Mutating a minibinder against a cyanobacterial Hsp90 activator homologue

The target is the Activator of Hsp90 ATPase homologue 1/2-like C-terminal domain-containing protein from Cyanobacteriota.

Target sequence: MPGLHTDIEIDAPRAAVWQALVHKEDWYRWNTFLFDQAPDRPFRQGHTVNLALRRLERDEKTVLNPLVTHLQPQRCLRWVAKIPGLRSEHVFQLQDIGPQRTKYSHQERLSGPLSRLFLPFIRQDERKGLRRMAQQLKRYVEYDYARERYR

Starting minibinder sequence: DPDEEEAMAPLRKLSRAELEDKESKAEFLQSYLTGLLEEYKGGGSESATSFARLAKARIDKALRRIRRALQ

Predicted structure:
Amino acid sequence: MPGLHTDIEIDAPRAAVWQALVHKEDWYRWNTFLFDQAPDRPFRQGHTVNLALRRLERDEKTVLNPLVTHLQPQRCLRWVAKIPGLRSEHVFQLQDIGPQRTKYSHQERLSGPLSRLFLPFIRQDERKGLRRMAQQLKRYVEYDYARERYR
Amino acid sequence: DPDEEEAMAPLRKLSRAELEDKESKAEFLQSYLTGLLEEYKGGGSESATSFARLAKARIDKALRRIRRALQ
């Protein structure tokens, strides 16, 4: 779906990218888009987590308690959340594109009775948030991975 | 406001009919979100309330910009 996706190439192995992505208790170190509200509840397929989002850096956070619908280690994380008039699905995917290089993809899919009406008014801010997180993840993981290589 | 002028540029390329259609859709959403926030004053879920508040702020701003473009 146009306008609600981003991808970025990260100079690190898929395992390193995955660790940063799914250890939400450590997001506070690097992530200004997603926030963990319950560090004692890890991502687990079939279970909910407690999160908050900040789409633009000057926004107030919005709260969300998504259900994890798919969790494939080092490959894919999917969750869904119901919000008034809408259903939001987030899909995170990692692909090897070299021995120390990963393609990170993040897509948000909006559905539900008001999705077509809301989408033109919110898509740019949503896309900016997805992109900001992708850039922060890249910087964070590449810094850690580079430090380990010089030890 | 550089964000304001960036947001206005696409609107200025729309026809009057397209702007009026977008205005009507924004007005519907504004009314919907206002109603949700009124309903939630008595204890709506934190998730629904926080979404409605943010979305209304976005729609209010969009509507103001559409009306500027109609001038």

Every structure described here, and every gain, loss or tie in binding, is computed rather than measured.

The first candidate, A26D+A48E+A62G, is predicted to engage the target far less strongly than the starting design, which serves as the reference until a candidate improves on it. In the reference, binder A26 and A62 lie against target F121, and binder A48 lies against target P84. D26 and E48 keep these partners but bring negative charges to nonpolar surfaces. G62 loses F121, as do binder K22 and K25. The cost of burying charge and the tendency of glycine to loosen a helix are both plausible causes, and their effects cannot be separated here. The mutations are discarded.

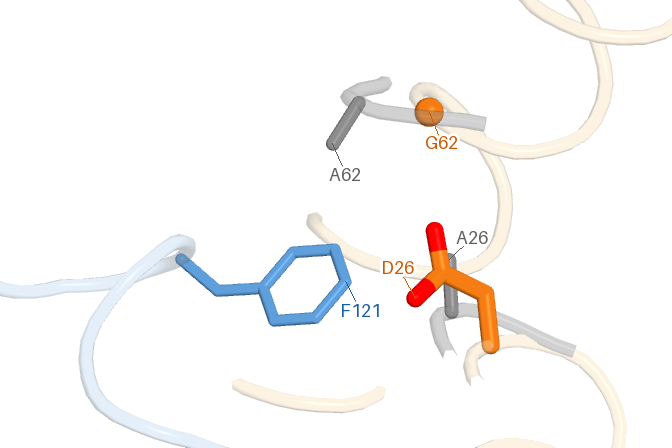
Binder A26D and A62G beside target F121, with old side chains in gray, new ones in orange and target residues in blue. Dashes in these pictures mark polar contacts in a single prediction; some don't hold up in repeat predictions, and the text doesn't count them.

The next candidate modeled is A26W+L29F+S50H, and it appears to impair binding severely. In the reference, binder A26 touches target F121, binder L29 nestles among target L117, F118 and F121, and binder S50 hydrogen bonds to the backbone of target V63. Every replacement is larger, so crowding is a reasonable guess, but the variant cannot be placed reliably on the target and its contacts are unknown. The reference stands.

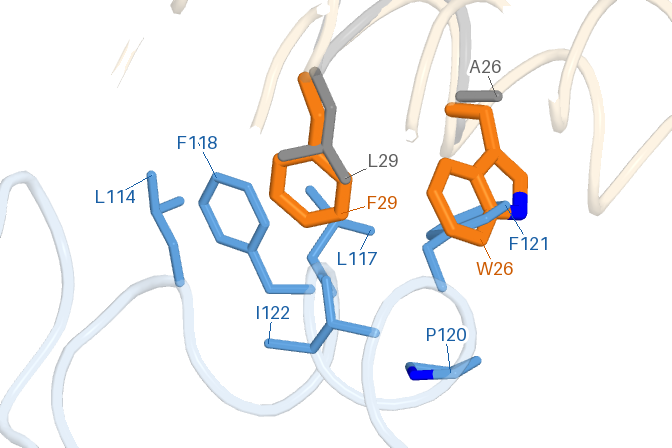
Binder L29F and A26W, overlaid on the reference pose, with target L114, L117, F118, P120, F121 and I122.

With K25N+L29H+E46D on the binder, predicted affinity falls far below that of the reference. The long side chain of binder K25 originally runs along target L117 and F121, and binder E46 rests on target V63. Both are shortened, while the leucine facing the target's hydrophobic helix becomes a polar histidine. A loss of nonpolar contact may be responsible, although the modeled arrangement is too uncertain to confirm it. None of these mutations is kept.

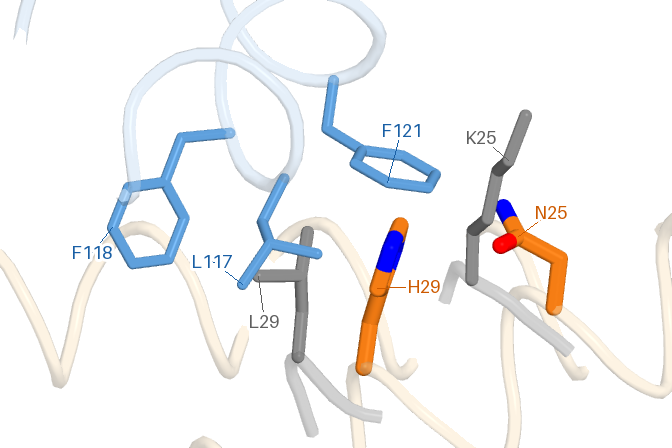
Binder L29H and K25N with target L117, F118 and F121.

The complex with the Q71A variant is expected to hold about as tightly as the reference. This position is the binder's C-terminus, where neither glutamine nor alanine makes a lasting contact with the target, so there is probably little to gain or lose. Q71 stays.

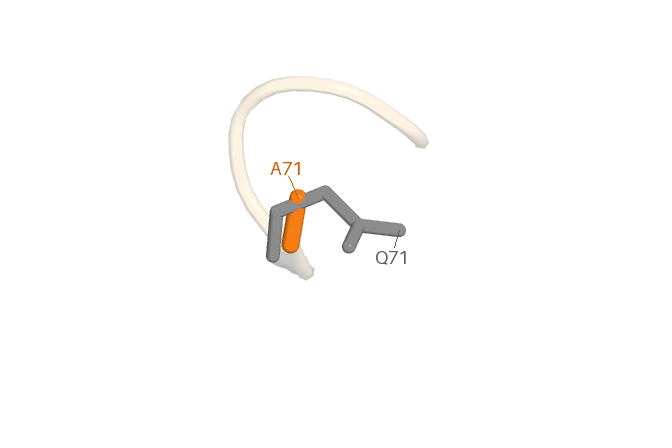
Binder Q71A, with no target residue near enough to draw.

According to the model, L29K+Y32E+L36F probably lowers affinity by a wide margin. Binder K29 keeps only target F121 from the leucine's hydrophobic partners. Binder Y32 had covered target L114 and F118, whereas E32 merely grazes target L117, and binder position 36 trades target P84 for L114 and L117. Charged side chains seem poorly suited to this oily patch, though no single mutation can be blamed. The starting design remains the reference.

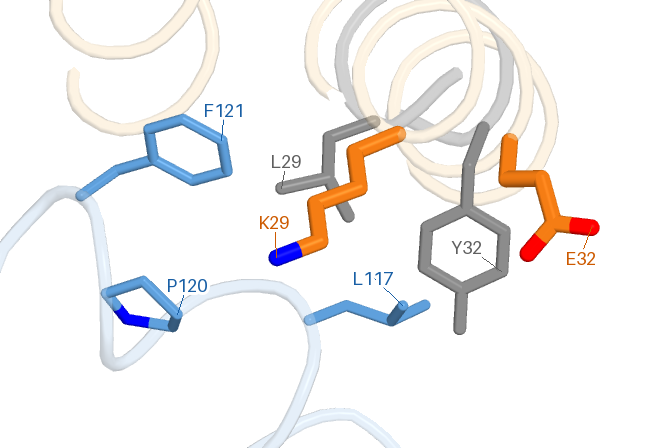
Binder L29K and Y32E, with the old binder overlaid on the new pose, near target L117, P120 and F121.

The L36K variant is predicted to engage the target about as strongly as the reference does. Binder L36 touches P84 in a target loop, and the lysine gives up that contact. Binder Y32 and Y40 now meet P84 instead, which may make up for the loss. The mutation is not carried forward.

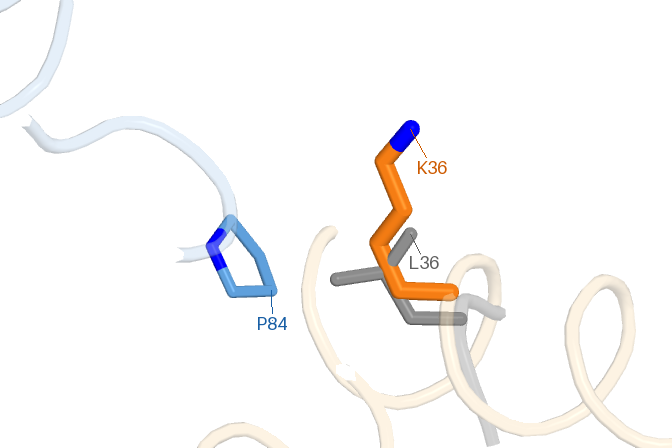
Binder L36K near target P84.

Modeled next is P10V+L33F+I59M, which appears to enhance binding. Binder position 10, in the first helix, has no stable target contact as either proline or valine. In the second helix, F33 keeps the leucine's contact with target F118, and in the third, M59 reaches both target F118 and F121 where isoleucine reached only F121. Binder A55 also gains F118 as binder Y32 loses it, binder L29 adds target L114, and binder D3 forms a salt bridge with target K128. Fuller enclosure of the F118 ring is a likely explanation, but the credit belongs to the mutations as a set. This candidate becomes the reference.

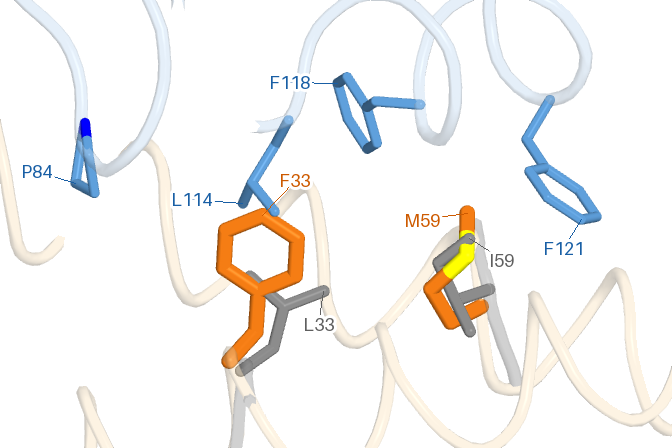
Binder L33F and I59M with target P84, L114, F118 and F121.

For F33D, computed affinity drops sharply relative to the new reference. The binder's phenylalanine had rested against target F118, and the aspartate variant yields no dependable bound structure. A short, charged side chain presumably cannot replace the ring's nonpolar surface and is costly to remove from water. F33 is retained.

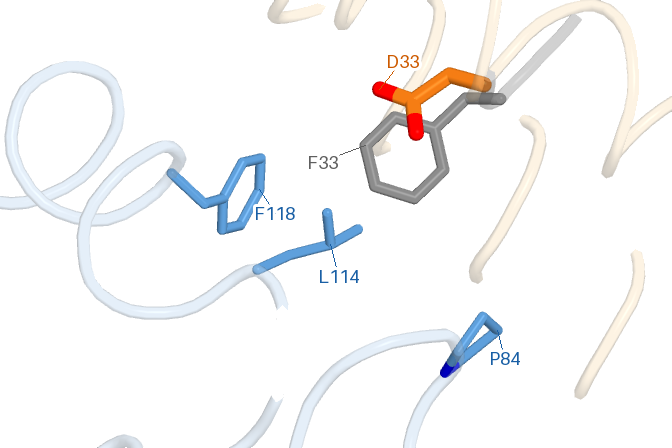
Binder F33D, overlaid on the reference pose, with target P84, L114 and F118.

The complex with the F33Y variant is predicted to be about as tight as the reference. Tyrosine preserves the contact with target F118, and it also touches target P84 and hydrogen bonds to its backbone. Other contacts disappear, including that of binder L29 with target L114, and may offset the new bond. Set beside the aspartate result, this suggests that the position accepts a polar group as long as hydrophobic bulk remains. The reference keeps F33.

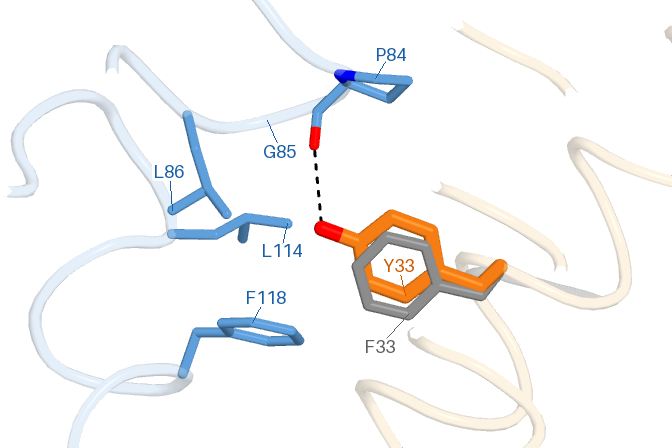
Binder F33Y with target P84, G85, L86, L114 and F118.

In the model, E46A probably does not alter affinity. Binder E46, near the start of the third helix, leans on target V63, which alanine only brushes. The glutamate's contact with this strand therefore seems to contribute little, and the reference is unchanged.

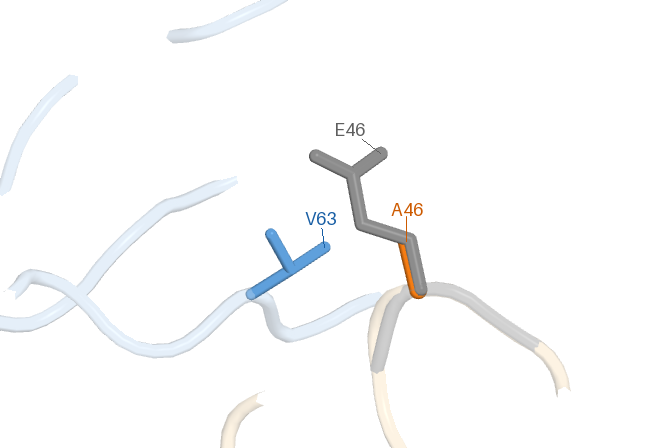
Binder E46A beside target V63.

The R58S variant is predicted to engage the target more strongly than the reference does. Binder R58 had formed salt bridges with target D59 and D125. The much smaller serine instead hydrogen bonds to target R55 and touches target F118, and the binder settles into a different position. Binder Y32 gains a hydrogen bond to the backbone of target P84, while binder D1 and D3 meet target R58 and L56, respectively. Binder E46 and S47 let go of target V63. Removing the long arginine may allow a better overall fit that outweighs its salt bridges. R58S joins P10V+L33F+I59M in the reference.

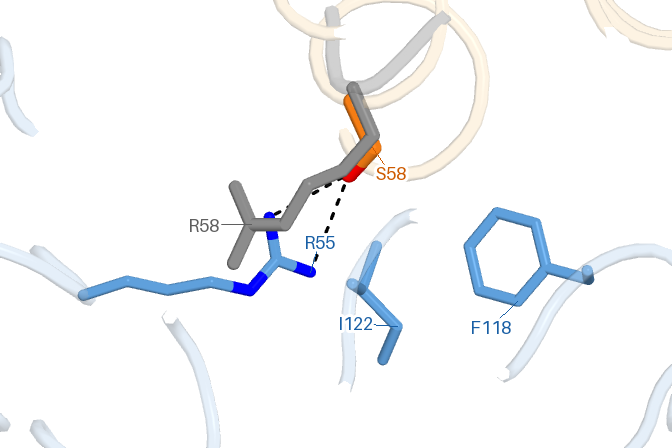
Binder R58S, with the old binder overlaid on the new pose, near target R55, F118 and I122.

When Y40D+S50H+I66K is modeled, it appears to weaken binding greatly. In the reference, binder S50 fits against target V63, L64 and N65 and hydrogen bonds to the N65 backbone. Histidine loses both that bond and L64. The light contacts of binder Y40 with target I83 and P84, and of binder I66 with target F121, vanish when these positions become charged. The binder's first helix also changes partners, losing the salt bridge from its D3 to target K128. Histidine may be too bulky so close to the target backbone, but S50H has appeared only alongside other mutations, so its share is uncertain. The candidate is set aside.

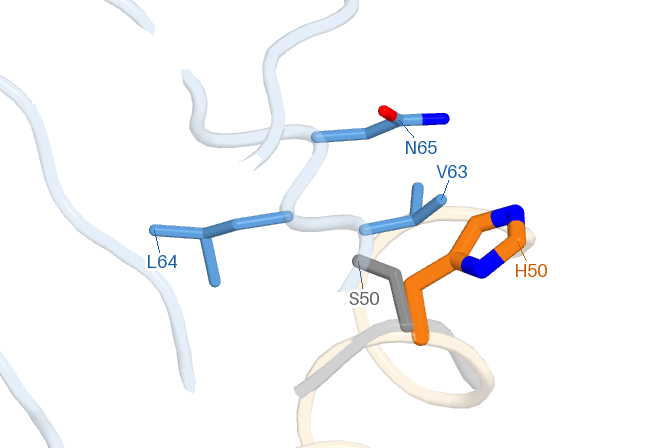
Binder S50H with target V63, L64 and N65.

With E6D on the binder, predicted affinity roughly matches the reference. Both glutamate and aspartate form a salt bridge from the first helix to target K128, suggesting that this pairing tolerates a change in side chain length. E6 remains.

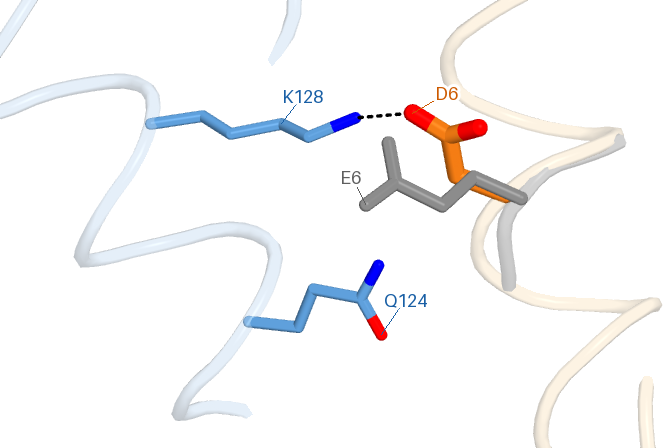
Binder E6D near target Q124 and K128.

The E46Y variant is computed to bind about as tightly as the reference. In the shifted arrangement, binder E46 hydrogen bonds to target N50 and lies against target N65, whereas tyrosine only skims N65. As with alanine earlier, losing the glutamate's contacts has little apparent cost, which points to a permissive position. The mutation is not adopted.

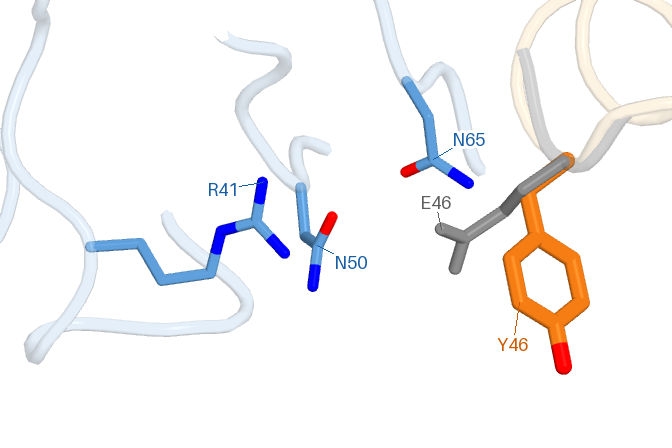
Binder E46Y with target R41, N50 and N65.

By the model's estimate, A26W probably reduces affinity a great deal. Tryptophan touches target F121 just as alanine does, but the binder moves. It regains some contacts with target V63, while binder D1 loses target R58, binder D3 loses target L56, and the salt bridge from binder E6 to target K128 breaks. The likely reading is that there is room for only a small side chain against F121, so a large ring displaces the whole binder. Here the mutation acts alone, which suggests that it also contributed to the result for A26W+L29F+S50H. A26 is kept.

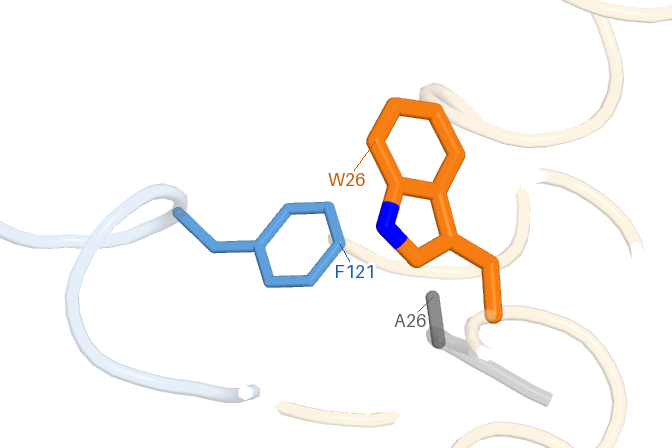
Binder A26W beside target F121.

The M59I variant is expected to engage the target about as strongly as the reference does. It restores the binder's original isoleucine, which now reaches both target F118 and F121, as methionine does. Methionine is thus dispensable in this background. That hints at a role for F33 in the earlier gain, although R58S has since changed the fit and P10V has not been examined alone. The reference retains M59.

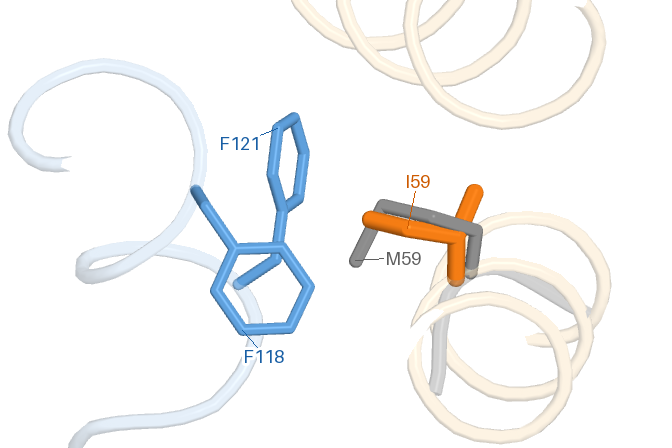
Binder M59I with target F118 and F121.

The modeled mutation R53Q appears to leave binding essentially unaffected. Although this binder position sits in the third helix close to interface residues, neither arginine nor glutamine holds a contact with the target, which probably explains the tie. R53 stays.

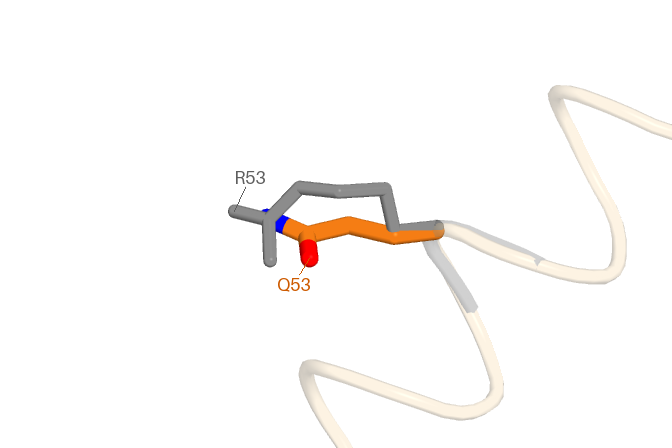
Binder R53Q, with no target residue close enough to show.

For A52V, predicted affinity is about level with the reference. Binder A52 only just reaches target I83, and valine sits more fully against it. The added nonpolar contact seems to be accommodated without a clear benefit, so the reference keeps alanine.

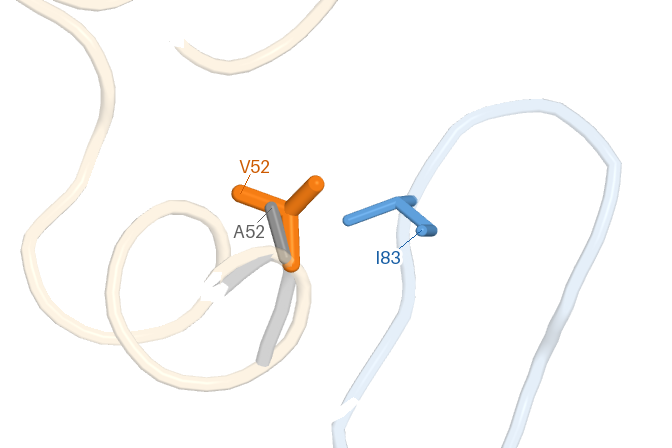
Binder A52V beside target I83.

The best design overall is P10V+L33F+R58S+I59M. It is predicted to bind far better than the starting design, and its interface is modeled with confidence.

Final sequence: DPDEEEAMAVLRKLSRAELEDKESKAEFLQSYFTGLLEEYKGGGSESATSFARLAKASMDKALRRIRRALQ

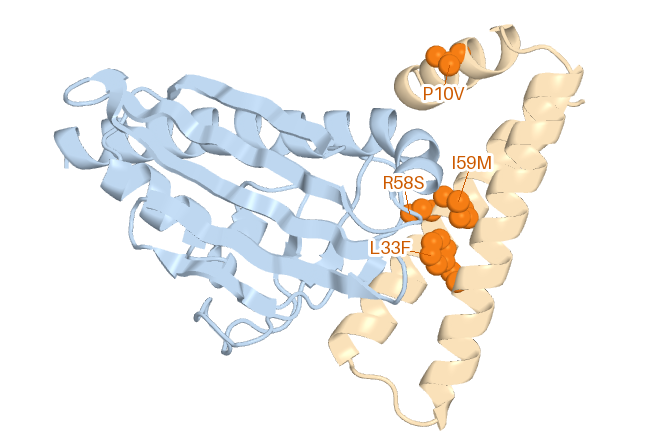
The whole final complex, with the target in pale blue, the binder in pale orange and the side chains that differ from the start as orange spheres.

The predictions favor a binder that surrounds the target's hydrophobic patch of L114, L117, F118 and F121 with well-fitted nonpolar side chains. On the binder, this means a small alanine at 26, a hydrophobic ring such as phenylalanine or tyrosine at 33, and methionine or isoleucine at 59. Binder L29, Y32 and A62 belong to the same surface and appear worth preserving, though the evidence for them comes from combined mutations. Next to this patch, binder F51 sits among target L64, I83 and L86, and binder L54 meets target L53 and T62. Their importance is inferred from structure alone.

Along the third helix, the predictions favor serine over arginine at binder position 58, where it bonds to target R55, and more tentatively serine at 50, against the backbone of target N65. Complementary charges border the modeled interface, with binder D3 and E6 facing target K128, binder K61 facing target D59 and D125, and binder R65 also facing D125. Binder positions 6, 36, 46, 52, 53 and 71 tolerate the single mutations tried but gain nothing clear from them. The changes to avoid, on these predictions, are a bulky residue at binder position 26, an acidic one at 33 and, with less certainty, charged or polar replacements at 26, 29 and 32, where the binder covers the target's hydrophobic patch.